Client: The target is a tetratricopeptide TPR_2 repeat protein from Verrucomicrobiota.

Target sequence: MKPRHKPLDFPDIFYLMAAEGWVELGNPVEASLELEQFNREHRSHPDVLIVRWAIHADLKDWDACLQIAATLVKTAPRRCRGWLQYSISLHRLDRTQEAYNNLFKVAKKFPKEWAIPYNLACYCAQLGKTEEAWHWLEQACLVGIAKDVKRTAVTDPDLEPLWKQMGLEKA

Starting nanobody, numbered sequentially along its chain: DVQLVESGGGLVQPGGSLRLSCAASESILSLISVAWYRQGPGEQRELVAVIFILGITYYADSVKGRFTISRDNAKNMVYLLMSNLRPEDTAVYYCNRRNREPWGQGTQVTVSS

The predicted pose of the binder on its target:
């Protein structure tokens, strides 16, 4: 299977691996310091931004997450993950309608990504739009593997409004 | 926080293979790493394998070449494929992020004749 994007070259890949290691050890501050060793031109590399987002998400710094994801969607709009990270950042900032609107706009660009309709379902459920949430969850099941999508959904707090209906259909 | 639930353990003969599964309670796209640990009887819990958000992997020396960790974003799962199993691989296996509480119930792997 071929990667869709080129990986970082040496030595920057080593700095990125070190940053991921620091997060595994529960030290996102040291992870951030490790990433500051990159030269300025590489700080906007999509793989670096993906990791920076995750570091700040671990710190629950959702304003930083939003800025990082905004850069990622601007510089690498063909990467589905950036759009997902952008919508998640908005949702965590309690801007759930905006999260829905922005993710909805790109859903057709990534027709094989089950996480897009899955997150749209989460946002609809949190906005009180239960019927639309079911529609999006069904789309996630069609795009992904229905058993695996449903397994994830019955434990996801954002989909709690749908859990009783899921139990009646088959947990 | 994300909950990780292990499954796929069982009884297997030496030399056999087994695939463990790690199910996440929400999308794994936000997890920077997921790791497998194991704890044998009377032993300390030890790291077995790690997969990072970008797909880079790490293996303990005792399992290198025999175990493969993988991430399947389409299934929202992390797997540990264990091949050429030995009696010393007998343990409760856990998947976890950042080696921290809470730990799941784990899944028992028993390698015995």
């Amino acid at each position: 299977m071929k990667p869709r994007h080129k990986p970082l070259d040496f030595p920057d890949i080593f700095y990125l691996m070190a940053a991921e290691g620091w997060v595994e050890l529960g030290n996102p501050v040291e992870a951030s310091l490790e990433l500051e060793q990159f030269n300025r031109e590489h700080r906007s590399h999509p793989d670096v931004l993906i990791v920076r987002w995750a570091i700040h998400a671990d710190l629950k710094d959702w304003d930083a997450c939003l800025q990082i994801a905004a850069t990622l969607v601007k510089t690498a709009p063909r990467r589905c993950r950036g759009w997902l990270q952008y919508s998640i950042s908005l949702h965590r900032l309690d801007r759930t309608q905006e999260a829905y609107n922005n993710l909805f706009k790109v859903a057709k660009k990534f027709p094989k990504e089950w996480a897009i309709p899955y997150n749209l379902a989460c946002y609809c459920a949190q906005l009180g739009k239960t019927e639309e949430a079911w529609h999006w969850l069904e789309q996630a099941c069609l795009v992904g593997i229905a058993k695996d999508v449903k397994r994830t959904a019955v434990t996801d707090p954002d989909l709690e409004p749908l859990w009783k209906q899921m139990g009646l259909e088959k947990a | 926080d994300v909950q990780l639930v292990e499954s796929g353990g069982g009884l297997v003969q030496p030399g056999g293979s087994l695939r463990l599964s790690c199910a996440a309670s929400e999308s794994i796209l936000s997890l920077i790493s997921v790791a497998w640990y194991r704890q044998g009887p009377g032993e300390q819990r030890e790291l077995v394998a790690v997969i990072f958000i970008l797909g880079i992997t790490y293996y303990a020396d005792s399992v290198k070449g025999r175990f493969t960790i993988s991430r399947d974003n389409a299934k929202n799962m992390v797997y540990l494929l264990m091949s050429n199993l030995r009696p010393e691989d007998t343990a409760v296996y856990y998947c976890n992020r950042r080696n921290r509480e809470p730990w799941g119930q784990g899944t028992q792997v028993t390698v015995s004749s």

Consultant: All structures and binding effects here come from computational prediction, not laboratory measurement.

Client: The first trial changes the binder's serine 33 to glycine in CDR1, where it grazes target Glu24. What happens?

Consultant: The mutation is predicted to be harmful, and no reliable pose emerges. So faint a contact hardly explains this, though glycine may loosen the loop.

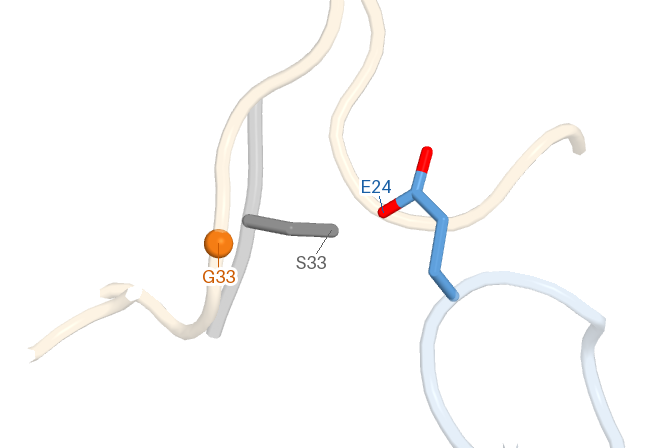
Serine 33 to glycine beside target Glu24, with the old side chain gray, the new one orange and target residues blue. Throughout, dashed lines are the polar contacts of just the one model drawn; the text counts only contacts that most of the models share.

Client: What about isoleucine 56 to glycine? This CDR2 residue rests against target Ile13 and Met17.

Consultant: It underperforms the starting design in silico, and its placement is uncertain. Removing the side chain probably uncovers that hydrophobic patch.

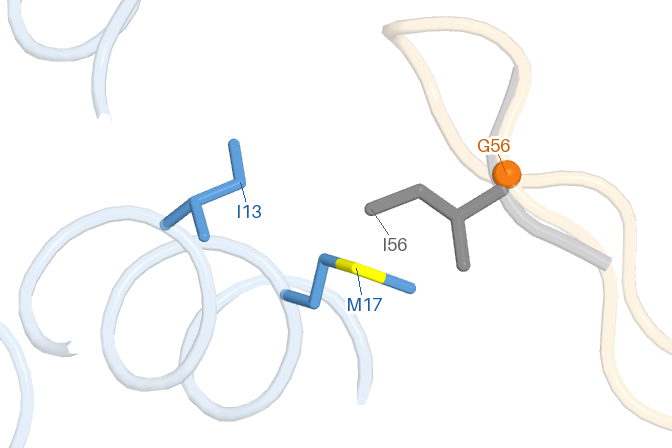
Isoleucine 56 to glycine, with target Ile13 and Met17.

Client: Next come serine 30 to valine, serine 33 to threonine and arginine 97 to glutamate. Ser30 meets target Trp53, Ser33 grazes Glu24, and Arg97 in CDR3 forms a salt bridge with Asp58.

Consultant: Together they give a predicted loss, with no dependable pose. Glutamate facing the target's aspartate could be repulsive, but its effect isn't isolated.

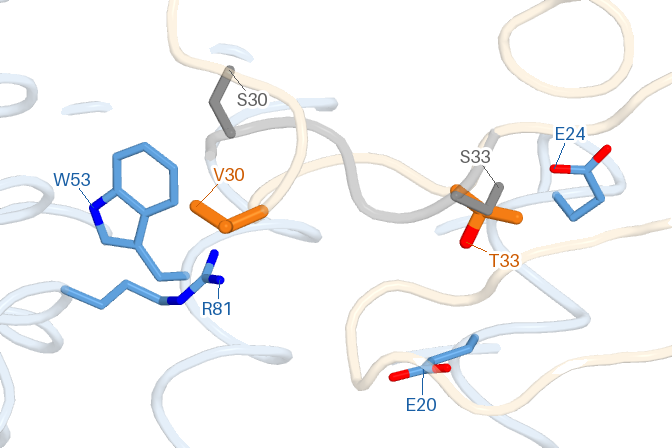
Serine 30 to valine and serine 33 to threonine, overlaid on the earlier pose, with target Glu20, Glu24, Trp53 and Arg81.

Client: And valine 34 to lysine, at a CDR1 position with no lasting target contact?

Consultant: That is predicted to be harmful. The binder has no clear placement, and the contacts offer no explanation.

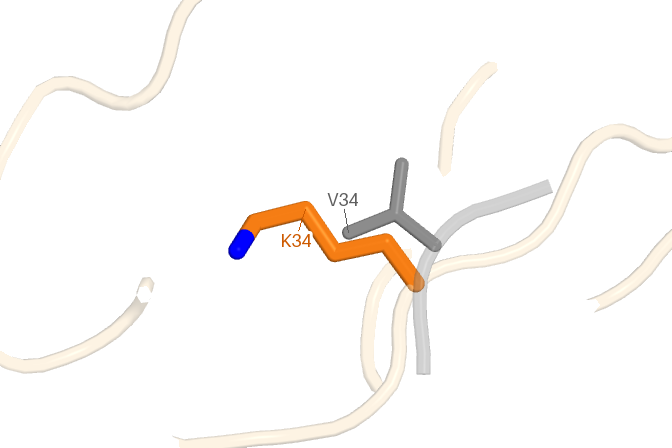
Valine 34 to lysine, with no target residue near enough to draw.

Client: Take leucine 29 to phenylalanine, isoleucine 53 to leucine and arginine 98 to valine. Leu29's backbone hydrogen-bonds to target Arg81, Ile53 touches Ile50 and Arg81, and Arg98 meets Val23 and Glu24 while pairing with Asp58.

Consultant: The combination underperforms in silico and leaves the pose unresolved. Valine cannot keep the salt bridge, which may contribute.

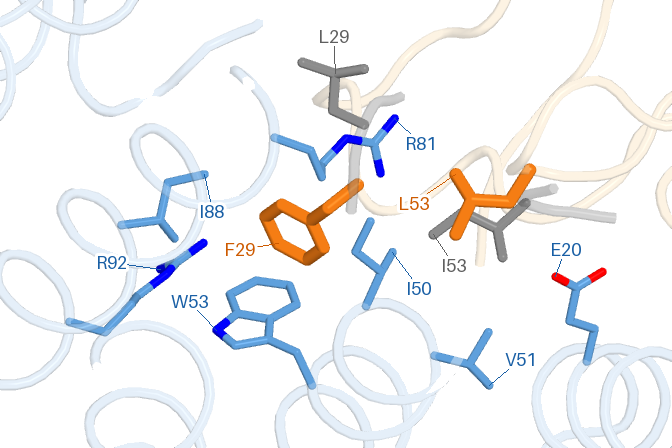
Isoleucine 53 to leucine and leucine 29 to phenylalanine, with target residues including Ile50, Trp53 and Arg81.

Client: How about leucine 29 to isoleucine, leucine 54 to phenylalanine and isoleucine 56 to glycine? Leu29 bonds to target Arg81, Leu54 nestles against Leu16, Asp47 and Val51, and Ile56 covers Ile13 and Met17.

Consultant: The result is a predicted loss, without a trustworthy pose. Gly56 is unfavorable alone, so the other mutations can't be judged.

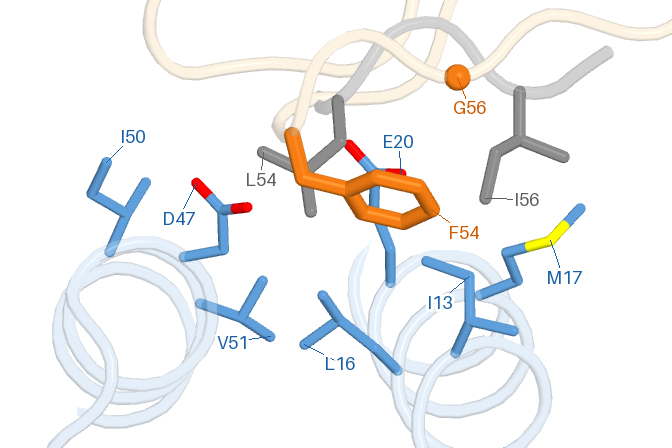
Leucine 54 to phenylalanine and isoleucine 56 to glycine, with target residues including Leu16, Met17 and Val51.

Client: What does phenylalanine 52 to tyrosine do? That CDR2 ring lies against target Glu20.

Consultant: It is predicted to be harmful, and the binder's position is uncertain. Perhaps the added hydroxyl fits poorly against the target's helix.

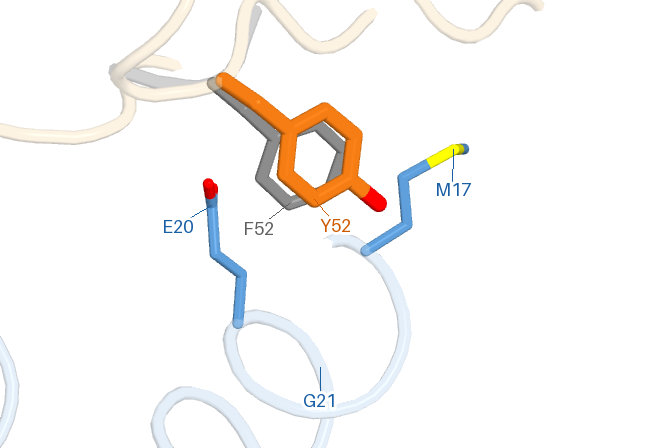
Phenylalanine 52 to tyrosine, with target Met17, Glu20 and Gly21.

Client: Now serine 30 to aspartate, isoleucine 56 to glycine and tyrosine 58 to phenylalanine. Ser30 touches target Trp53, Ile56 touches Ile13 and Met17, and Tyr58 has no persistent partner.

Consultant: This set underperforms in silico and yields no convincing pose. Gly56 could account for that by itself. The starting design remains the baseline.

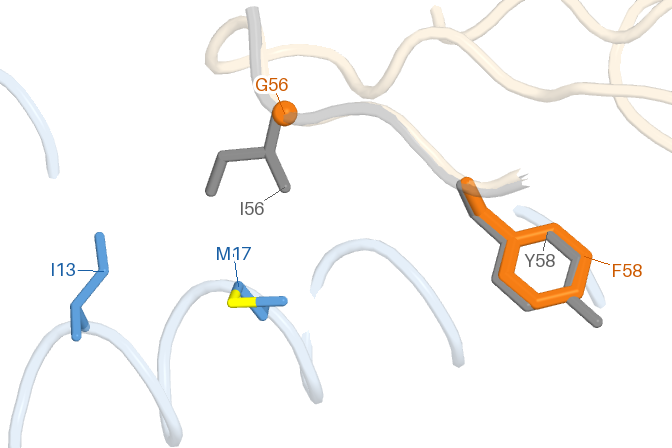
Isoleucine 56 to glycine and tyrosine 58 to phenylalanine, overlaid on the earlier pose, with target Ile13 and Met17.

Client: What about glutamate 26 to glutamine, isoleucine 32 to phenylalanine and valine 34 to lysine, all in CDR1? Glu26 forms a salt bridge with target Arg92, Ile32 meets Glu20, Val23 and Ala54, and Val34 has no regular contact.

Consultant: They bring a large predicted gain and become the baseline. Gln26 moves against target Asp156 and Pro157, Phe32 lies on Trp53, Ala54 and Ala57, and Lys34 still lacks a partner. The binder's Ile28 also reaches target Ile88, and its Leu31 engages Trp53 and Arg81, although its Asn76 loses a hydrogen bond to Thr152. The ring may fill a hydrophobic surface better, and neutral glutamine may sit more easily beside aspartate, but no single mutation can take the credit.

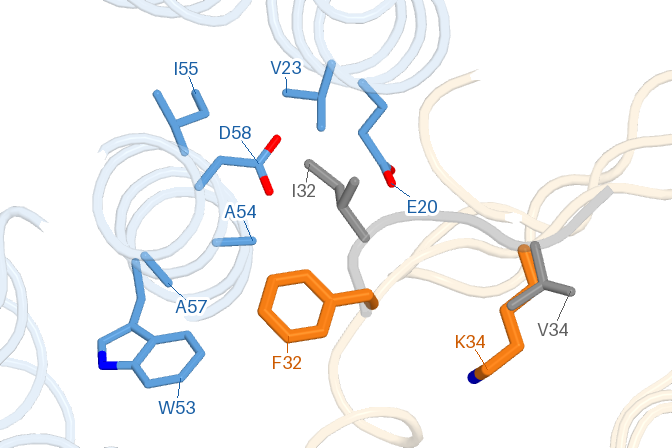
Isoleucine 32 to phenylalanine and valine 34 to lysine, with target residues including Trp53, Ala54 and Ala57.

Client: On that baseline, Phe52 covers target Glu20 and Gly21. How does phenylalanine 52 to asparagine fare?

Consultant: It is predicted to be very harmful. Asn52 hydrogen-bonds to Glu20 but leaves Gly21, and the binder's Ser33, Tyr37 and Val50 lose their contacts with target Glu24. Glycine leaves a flat spot on a helix, which a ring probably covers better than a small amide.

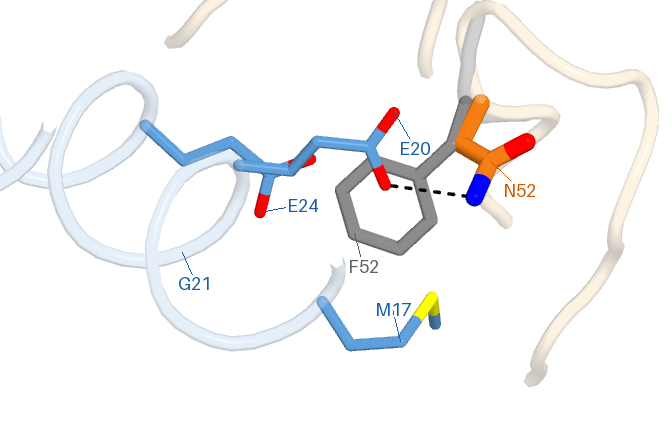
Phenylalanine 52 to asparagine, with target Met17, Glu20, Gly21 and Glu24.

Client: And leucine 31 to tryptophan? Leu31 sits against target Trp53 and Arg81, with a backbone hydrogen bond to the latter.

Consultant: It underperforms by a wide margin in silico. Trp31 additionally reaches target Leu84, Gln85 and Ile88, but the backbone bond disappears, as do some binder contacts with Glu24 and Gly21. The bulk seems to disturb how the neighboring residues sit.

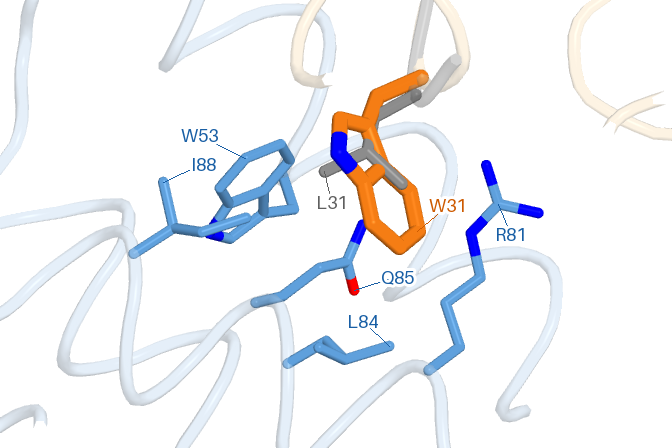
Leucine 31 to tryptophan, with target Trp53, Arg81, Leu84, Gln85 and Ile88.

Client: Consider isoleucine 28 to tyrosine, alanine 35 to asparagine and phenylalanine 52 to tyrosine. Ile28 touches target Ile88, Ala35 brushes Glu24, and Phe52 covers Glu20 and Gly21.

Consultant: The predicted loss is large. Tyr28 keeps Ile88 and adds Arg92, Asn35 still only brushes Glu24, and Tyr52 keeps Glu20 but loses Gly21. Tyr52 is a plausible contributor, given its earlier result alone.

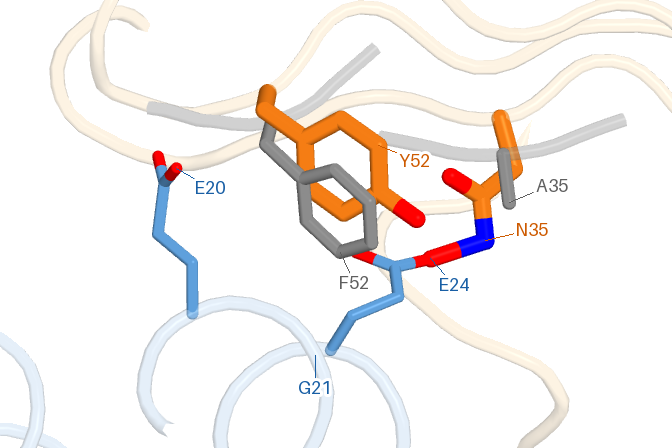
Phenylalanine 52 to tyrosine and alanine 35 to asparagine, with target Glu20, Gly21 and Glu24.

Client: What about isoleucine 56 to lysine? In this baseline, Ile56 contacts target Met17.

Consultant: It is predicted to be helpful and is carried forward. Lys56 still leans on Met17, and the binder's Arg98 gains a backbone hydrogen bond with target Glu24. Unlike glycine, lysine has a carbon chain to cover methionine. Its charge may suit the acidic surroundings, though no salt bridge appears.

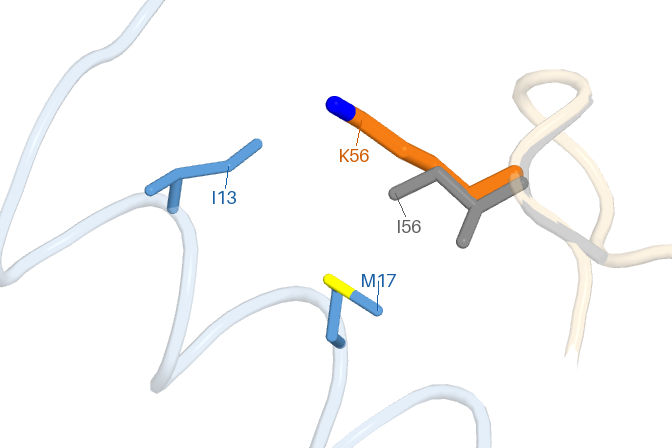
Isoleucine 56 to lysine, with target Ile13 and Met17.

Client: Next are leucine 31 to phenylalanine, phenylalanine 32 to valine and phenylalanine 52 to lysine. Leu31 engages target Trp53 and Arg81, Phe32 lies on Trp53, Ala54 and Ala57, and Phe52 covers Glu20 and Gly21.

Consultant: They heavily underperform the baseline in silico, and the binder shifts. Phe31 spreads to Gln85 and Ile88 but loses its backbone bond to Arg81, while Val32 holds no stable contact. Lys52 trades Gly21 for a salt bridge with Glu24, which apparently cannot offset the combined disruption.

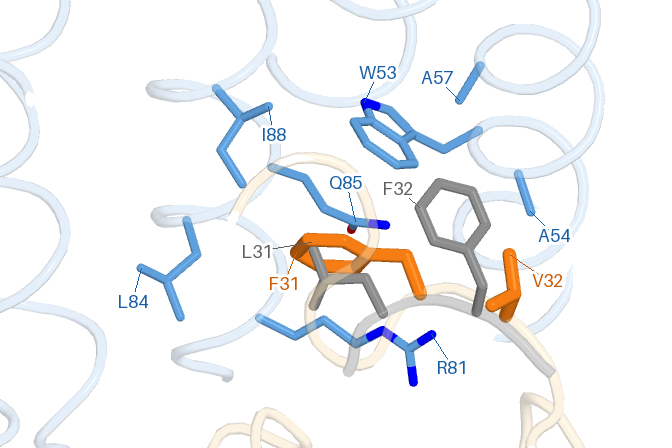
Leucine 31 to phenylalanine and phenylalanine 32 to valine, with target residues including Trp53, Ala54, Ala57 and Arg81.

Client: What does serine 33 to glycine do on this baseline, where Ser33 hydrogen-bonds to target Glu24?

Consultant: Here it gives a predicted gain and joins the baseline. Gly33 bonds to Glu24 through its backbone. The binder's Phe52 now also touches Glu24 and its Leu54 reaches Glu20, while its Ala35, Tyr37 and Arg98 give up contacts with Glu24. Dropping the side chain may permit a closer fit. The same mutation is unfavorable in the starting design, so its value seems to depend on the surrounding residues.

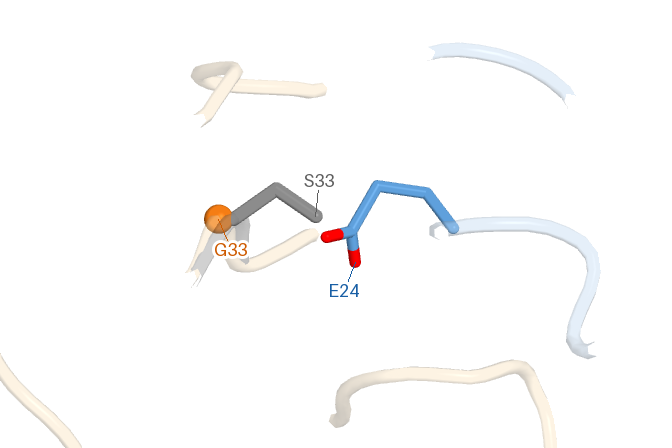
Serine 33 to glycine, with target Glu24.

Client: How about serine 27 to asparagine, isoleucine 28 to valine and leucine 31 to methionine? Ser27 rests on target Trp114 and Tyr118, Ile28 on Ile88, and Leu31 on Trp53 and Arg81.

Consultant: These are predicted to be strongly harmful, and the pose moves. Asn27 only skims Ile88, Arg92 and Asn119, and Val28 relocates to Trp53 and Trp62. Met31 reaches further but loses the backbone bond to Arg81, as tryptophan and phenylalanine do. That pattern suggests leucine's shape matters, though methionine isn't tested alone.

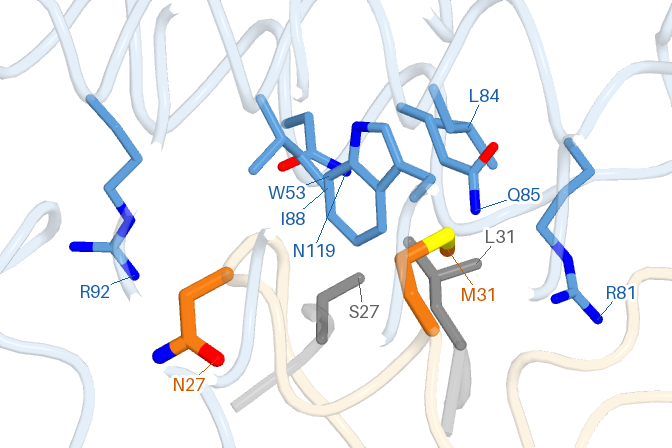
Leucine 31 to methionine and serine 27 to asparagine, with target residues including Trp53, Arg81, Ile88 and Asn119.

Client: And serine 27 to valine, leucine 54 to isoleucine and arginine 97 to methionine? Ser27 touches target Trp114 and Tyr118, and Arg97 pairs with Asp58. Leu54 fits among Leu16, Glu20, Asp47, Ile50 and Val51, its backbone bonding to Glu20.

Consultant: A large predicted loss follows. Val27 keeps both aromatic partners, but Ile54 retains only Leu16, and Met97 merely grazes Glu24. The binder's Gly33 also loses its bond to Glu24. The vacated pocket and missing salt bridge are likely causes, though their shares can't be separated.

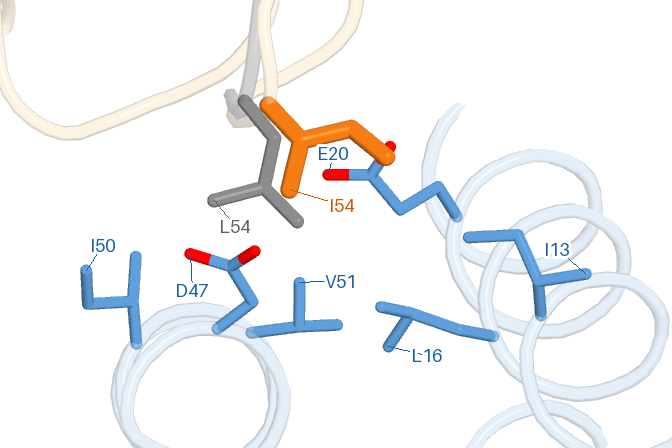
Leucine 54 to isoleucine, with target residues including Leu16, Glu20, Asp47, Ile50 and Val51.

Client: Which design comes out best overall?

Consultant: The one carrying Gln26, Phe32, Gly33, Lys34 and Lys56. It far outperforms the start in silico, with a confidently predicted interface.

Its sequence: DVQLVESGGGLVQPGGSLRLSCAASQSILSLFGKAWYRQGPGEQRELVAVIFILGKTYYADSVKGRFTISRDNAKNMVYLLMSNLRPEDTAVYYCNRRNREPWGQGTQVTVSS

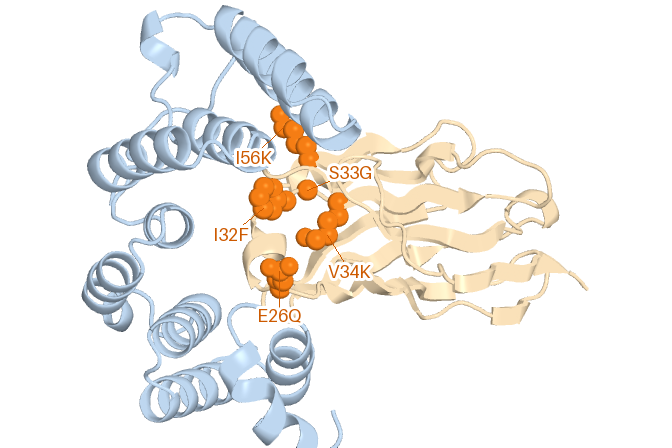
The final complex, with the target pale blue, the binder pale orange and side chains that differ from the start as orange spheres.

Client: So what does this target want from a binder?

Consultant: The predictions favor closely fitted hydrophobic side chains: binder Leu31 against target Trp53 and Arg81, Phe32 over Trp53, Ala54 and Ala57, Phe52 over Glu20 and Gly21, and Leu54 in the pocket by Leu16 and Val51. They also favor lysine at 56 beside Met17 and, once CDR1 carries Gln26, Phe32 and Lys34, glycine at 33 beside Glu24.

The best model keeps binder Arg97 and Arg98 paired with target Asp58, and binder Ser27 and Ile28 against Trp114 and Ile88 respectively. Its framework, at 23–25 and 73–76, holds target Trp114, Arg151 and Thr155, largely through backbone hydrogen bonds. Support for the arginines, positions 27 and 28, Phe32 and Leu54 comes from combined mutations, and those framework positions are never varied.

The predictions argue against extra bulk at 31, polar replacements at 52 and glycine at 56. They also warn that a new hydrogen bond or a wider contact patch can accompany weaker modelled binding when the surrounding fit is lost.